The binder covers a mostly helical surface of a DUF1798 family protein from Bacillales, where a patch of aromatic and aliphatic side chains lies beside polar and charged ones. It is a 67-residue minibinder that meets this surface with two helices. All structures and binding outcomes here come from computation, not experiment.

Target sequence: MLDKIYMETLTVQLLQFTEKADKIYESVREEGKERDFYREVKPFVDEVDAVLKLWTPNMREWMKAEEFTHLFPQQIEQTANNLADVVVQAFFPKTSYKRFKSHIQSVRFILQNVLTEIQHKL

Starting binder: NDEELEKQISEARIAAIAALRKLEKKKEKAKENGESEKAIEEVEQEILDVFESYRKVVEKLDKEEDQ

Structure prediction before any mutation:
Amino acid sequence: MLDKIYMETLTVQLLQFTEKADKIYESVREEGKERDFYREVKPFVDEVDAVLKLWTPNMREWMKAEEFTHLFPQQIEQTANNLADVVVQAFFPKTSYKRFKSHIQSVRFILQNVLTEIQHKL
Amino acid sequence: NDEELEKQISEARIAAIAALRKLEKKKEKAKENGESEKAIEEVEQEILDVFESYRKVVEKLDKEEDQ
């Protein structure tokens, strides 16, 4: 059932989404304008959600079956929740800079650790 | 205080998602029942209103943090 290369691919996709959300936020914050919900917000949020719906439960099951040295299951759940938050809030011009960047940094850190551990297990 | 702010923001997203899920089901049911384009557009407006309400809550809470 579990494909480690597939999980690596999903984790890389989540990292790419994290960087895209950060770039969207910088652009939206600078322009001070909301983006169109159906043309820009919903398509991106739905794309991220689709990958999170695959990644999160597979990571949960994998961590039950194998030991991850520097990760705990709660970090997976928190990271999925934080990423879901930031990809929506990146489109809000008045989202707190401090809060948004803190969440981006946390998500990036955990996802990089996950990627490293997956690559170690290949 | 920062922990309370994060809790309130997360709770607002969760409530908004729950409302949006109900409205997406309502929209899909309307399409399946062959309801008019006007009726479907009204549900889509409800969806936009929920999203706007969520945005306003988050921005208000964030504004309070930045003071």
């Amino acid at each position: 059932m579990l494909d480690k290369i597939y999980m690596e691919t999903l984790t890389v996709q989540l990292l790419q989404f994290t960087e895209k959300a950060d770039k969207i936020y910088e652009s939206v914050r600078e322009e001070g304008k909301e983006r169109d919900f159906y043309r820009e917000v919903k398509p991106f949020v739905d794309e991220v959600d689709a990958v999170l719906k695959l990644w999160t439960p597979n990571m949960r099951e994998w961590m039950k079956a194998e030991e991850f040295t520097h990760l705990f299951p709660q970090q997976i759940e928190q990271t999925a929740n934080n990423l879901a938050d930031v990809v929506v809030q990146a489109f809000f011009p008045k989202t707190s800079y401090k809060r948004f960047k803190s969440h981006i940094q946390s998500v990036r850190f955990i996802l990089q650790n996950v990627l490293t551990e997956i690559q170690h297990k290949l | 205080n920062d922990e309370e702010l994060e809790k309130q923001i997360s709770e607002a997203r969760i409530a908004a998602i729950a409302a949006l899920r109900k409205l997406e089901k309502k929209k899909e049911k309307a399409k399946e029942n062959g309801e008019s384009e006007k009726a479907i557009e009204e549900v889509e407006q409800e969806i936009l209103d929920v999203f706007e309400s969520y945005r306003k809550v988050v921005e208000k809470l964030d504004k309070e943090e930045d003071q």

Each mutant is compared with its parent, the best design up to that point.

## E59D

The interface after E59D is predicted to be more stable. On binder helix 2, Asp59 rests against target Lys94 just as Glu59 does, with the same charge on a shorter side chain. The contacts do not explain the gain. This mutant becomes the parent.

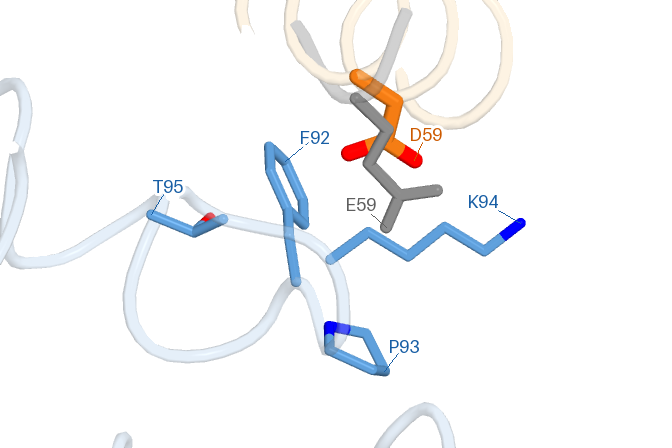
E59D near target Phe92, Pro93, Lys94 and Thr95, with the old side chain gray, the new one orange and target residues blue. These views use one predicted model apiece and draw its polar contacts as dashes; the text follows the consensus of the predictions, so the two can differ.

## F51A

If F51A is engineered into the binder, the target is expected to find it a far looser partner. Phe51, on helix 2, sits among target Phe37, Val41, Val88 and Phe92. Alanine probably leaves this hydrophobic patch unfilled, and the mutant cannot be placed reliably. Phe51 stays.

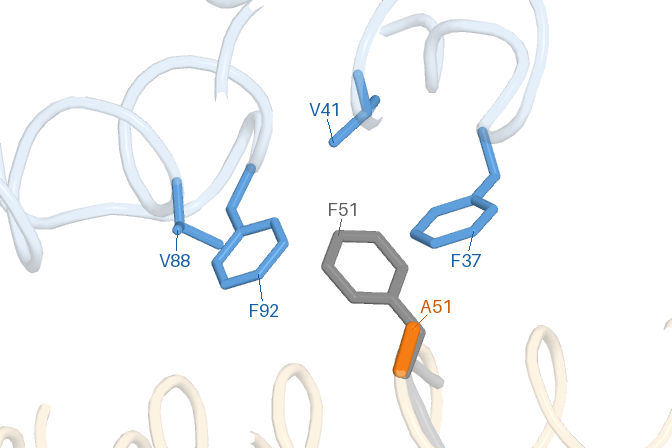
F51A laid onto the parent's pose, with target Phe37, Val41, Val88 and Phe92.

## V58F

Put simply, V58F is predicted to make the binder stick more tightly. On helix 2, the ring keeps valine's contacts with target Gln89 and Phe92 and also reaches Thr95, suggesting a fuller fit. Binder Ser10 gains a hydrogen bond to target Asp85, and binder Glu6 a salt bridge to target Arg99. Binder Glu65 now touches that arginine, while Ile9 leaves it and Glu6 loses its packing against target His103. V58F is carried forward.

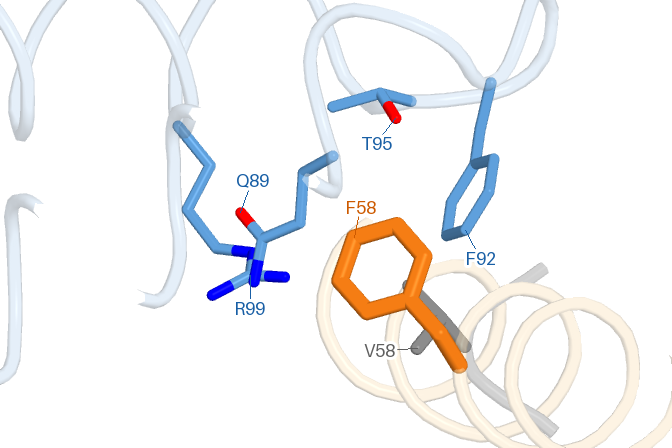
V58F beside target Gln89, Phe92, Thr95 and Arg99.

## F58L

The modelled interface is less stable after F58L. Leucine retains target Gln89 and Phe92 but misses Thr95, so hydrophobicity without the ring's reach seems insufficient. Binder Ile9 returns to target Arg99, but binder Glu6 loses its salt bridge there, and Ser10 its hydrogen bonds to target Asn81 and Asp85. The parent is unchanged.

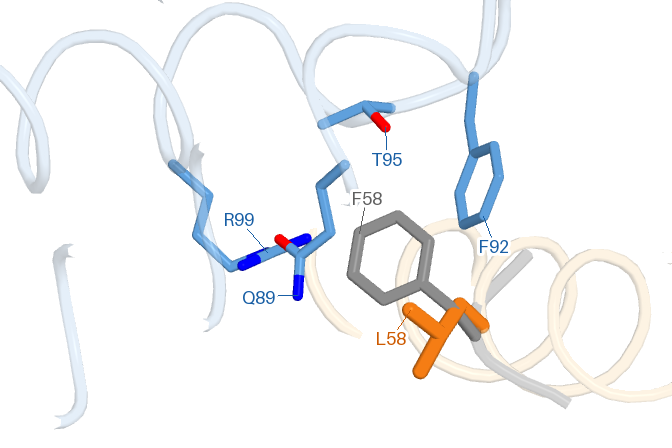
F58L beside target Gln89, Phe92, Thr95 and Arg99.

## F51N

With F51N, the target is predicted to find the binder a much looser partner. A small polar amide replaces the ring lodged in the target's hydrophobic patch, and no dependable pose emerges. Asparagine probably fills the space poorly and is costly to bury. The mutation is dropped.

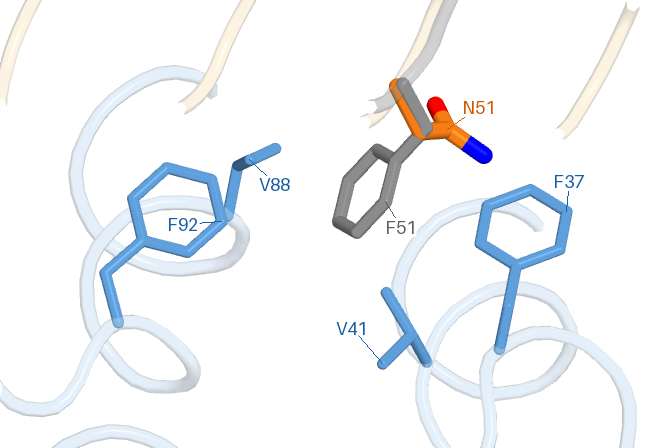
F51N laid onto the parent's pose, with target Phe37, Val41, Val88 and Phe92.

## F58T

F58T is expected to make the binder stick less tightly. Where phenylalanine spans target Gln89, Phe92 and Thr95, threonine only grazes Phe92, again suggesting that reach matters. Binder Tyr54 gains a hydrogen bond to target Gln89, but the binder's Glu6 salt bridge and Ser10 hydrogen bonds disappear. Phe58 stays.

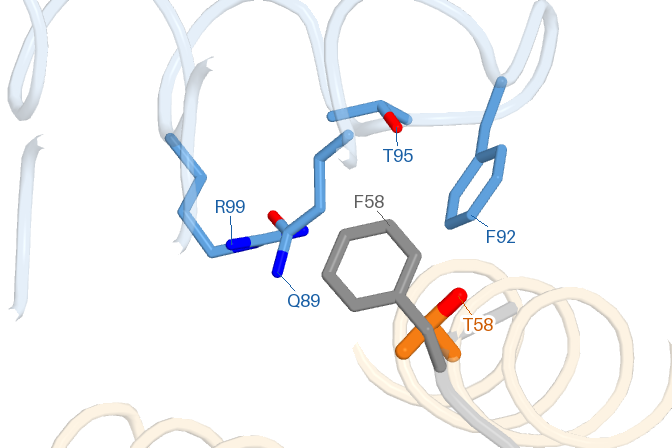
F58T beside target Gln89, Phe92, Thr95 and Arg99.

## D62L

The computed interface is far less stable after D62L. Asp62, on helix 2, hydrogen-bonds to the backbone of target Ser96 and pairs with target Arg99. Leucine can do neither, which may be why the mutant has no convincing bound position. The parent keeps Asp62.

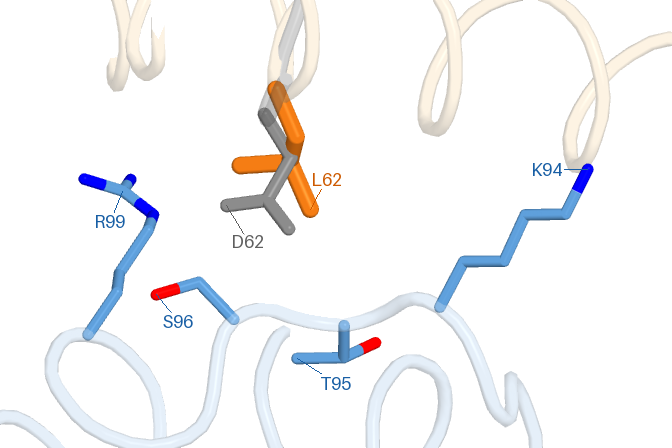
D62L near target Lys94, Thr95, Ser96 and Arg99.

## F51Y

Engineering in F51Y gives the target a far looser partner in the prediction. Tyrosine adds only a hydroxyl to the ring that contacts target Phe37, Val41, Val88 and Phe92, yet the binder's placement becomes uncertain. Taken with alanine and asparagine, this suggests a snug site that needs bulk and resists polar groups. Phe51 is retained.

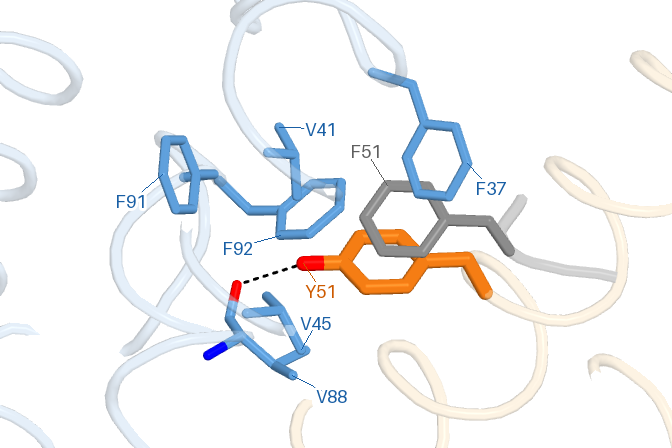
F51Y among target Phe37, Val41, Val45, Val88, Phe91 and Phe92.

## I14T

In short, I14T weakens the binder's predicted hold. Ile14, on helix 1, only brushes target Asn81, and threonine makes no lasting contact. Binder Ser10, one turn away, loses its hydrogen bonds to target Asn81 and Asp85, so the cost may be indirect. The parent stands.

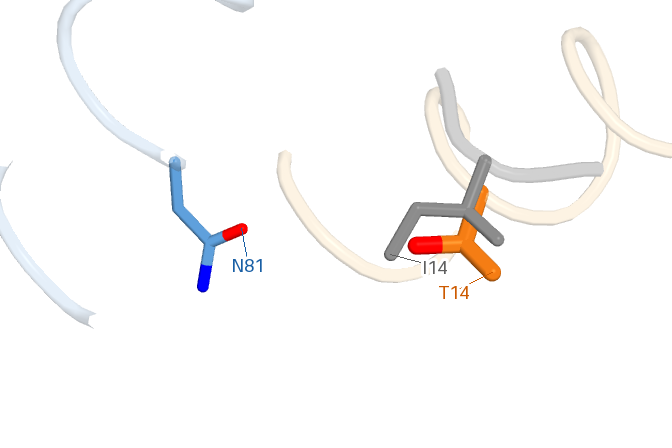
I14T beside target Asn81.

## R13L

The interface after R13L is predicted to be much less stable. From helix 1, Arg13 hydrogen-bonds to target Asn81, lies against Ala84 and Asp85, and forms a salt bridge with the latter. Leucine yields no trustworthy pose, probably because it lacks the charge and hydrogen-bond donors that suit this polar stretch. Arg13 stays.

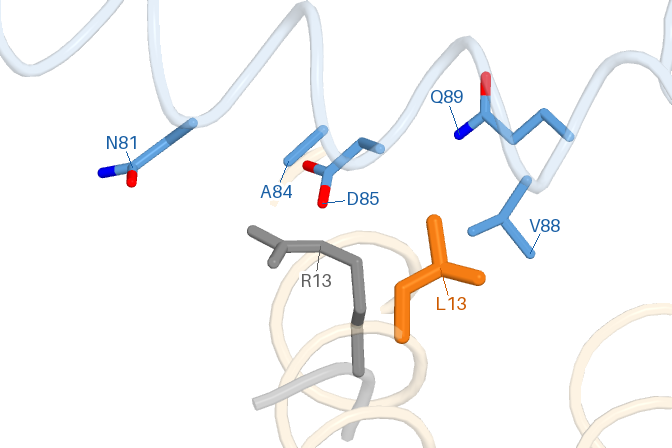
R13L near target Asn81, Ala84, Asp85, Val88 and Gln89.

## I9V

If I9V is introduced, the target is expected to find the binder a far looser partner. In the parent, Ile9 on helix 1 merely skims target Asp85 and Gln89, yet the slightly smaller valine leaves the binder without a reliable placement. Such light contacts do not explain so large a loss. Ile9 is kept.

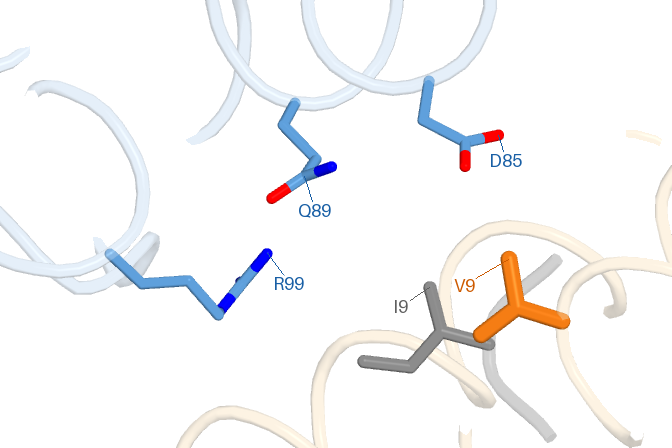
I9V near target Asp85, Gln89 and Arg99.

## R21H

R21H makes the modelled binder stick more tightly. Arg21, on helix 1, forms a salt bridge with target Asp49 but also lies near the positive target Lys53. Histidine has no persistent target contact, and binder Glu6 loses its salt bridge to target Arg99. Relief of the repulsion may outweigh the lost pairings. This mutant becomes the parent.

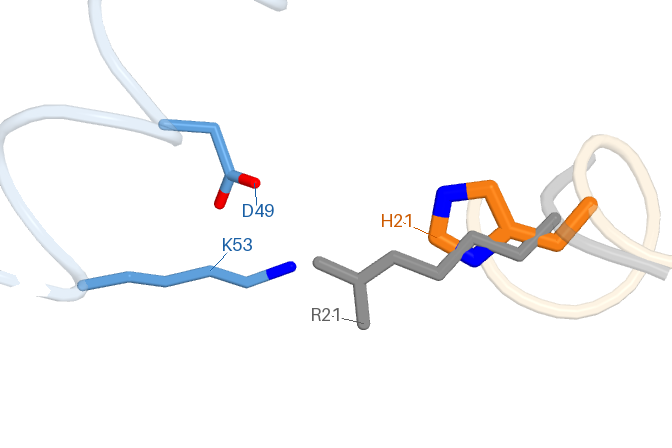
R21H near target Asp49 and Lys53.

## S10K

The interface is computed to be far less stable after S10K. Ser10, on helix 1, hydrogen-bonds to target Asn81 and Asp85, whereas lysine finds no steady partner. Binder Arg13 also loses its hydrogen bond to target Asn81 and its contact with Ala84, and binder Leu48 leaves target Tyr38. The long side chain may disturb a close fit. New salt bridges from binder Glu6 and Glu65 to target Arg99, and a hydrogen bond from binder Tyr54 to target Gln89, do not compensate. Ser10 stays.

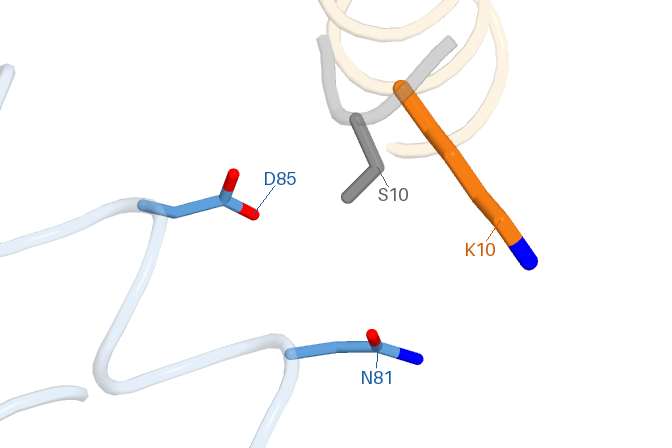
S10K beside target Asn81 and Asp85.

## Y54G

A binder carrying Y54G is predicted to be a much looser partner. Tyr54, on helix 2, covers target Val88 and Phe92, and with glycine no clear binding pose remains. Removing the ring probably exposes the hydrophobic patch, and glycine may also weaken the helix. The mutation is dropped.

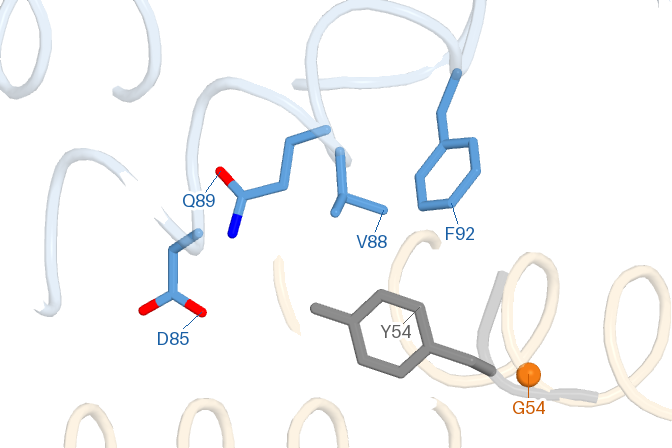
Y54G laid onto the parent's pose, with target Asp85, Val88, Gln89 and Phe92.

## I17F

Put simply, I17F tightens the binder's predicted grip. Ile17, on helix 1, has no consistent contact with the target, while phenylalanine reaches target Val45 and Val88, plausibly burying more of the hydrophobic patch. Binder Glu65 also gains a salt bridge to target Arg99. I17F is carried forward.

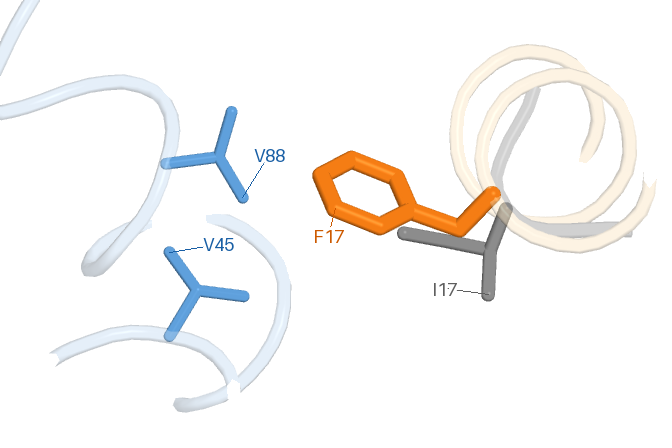
I17F beside target Val45 and Val88.

## E65L

The modelled interface is more stable after E65L. Near the end of helix 2, leucine gives up glutamate's salt bridge to target Arg99 but still lies against that residue. Binder Glu6 regains its salt bridge to the arginine, while binder Asp66 loses its own and Asp62 loses a backbone hydrogen bond there. With several acids nearby, nonpolar packing may serve better than another charge. E65L is kept.

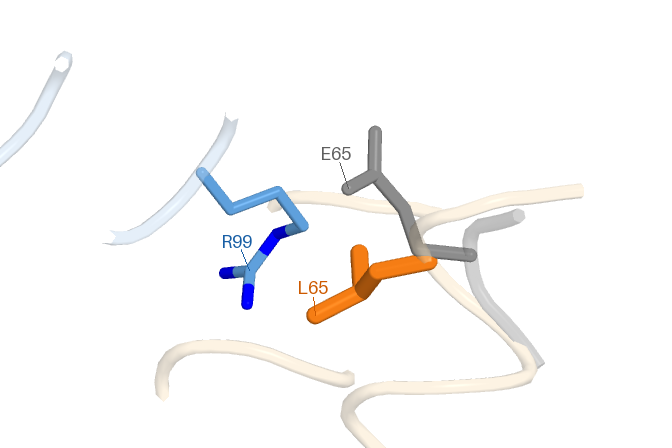
E65L beside target Arg99.

## What the target wants

The best design carries I17F/R21H/V58F/E59D/E65L. It is predicted to bind far better than the starting binder, with a confidently modelled interface.

Final binder: NDEELEKQISEARIAAFAALHKLEKKKEKAKENGESEKAIEEVEQEILDVFESYRKVFDKLDKELDQ

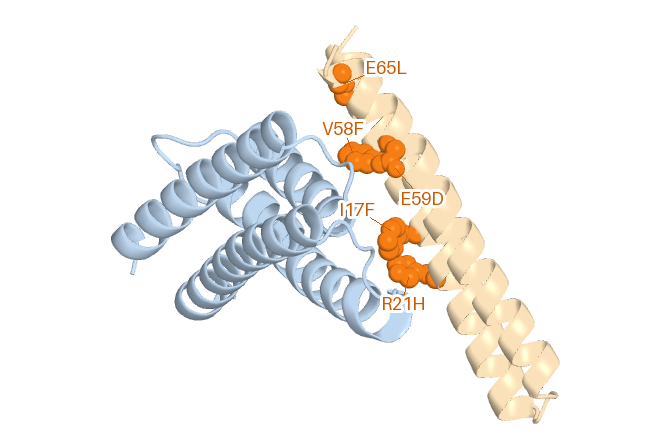
The final complex, with the target pale blue, the binder pale orange and side chains that differ from the start as orange spheres.

The predictions favor aromatic binder residues over the target's hydrophobic patch: Phe51 at its center, Tyr54 on Val88 and Phe92, Phe17 on Val45 and Val88, and Phe58 extending to Thr95. Beside the patch, they favor matched polar groups, with the binder's small Ser10 and positive Arg13 facing target Asn81 and Asp85, and its acidic Asp62 facing target Ser96 and Arg99. Binder Ile9, His21, Asp59 and Leu65 are also preferred, for less certain reasons.

The predictions argue against a small or polar residue at binder position 51, even tyrosine, and against shrinking positions 9, 54 or 58. They also disfavor lysine at 10, threonine at 14, and leucine in place of the charged residues at 13 and 62.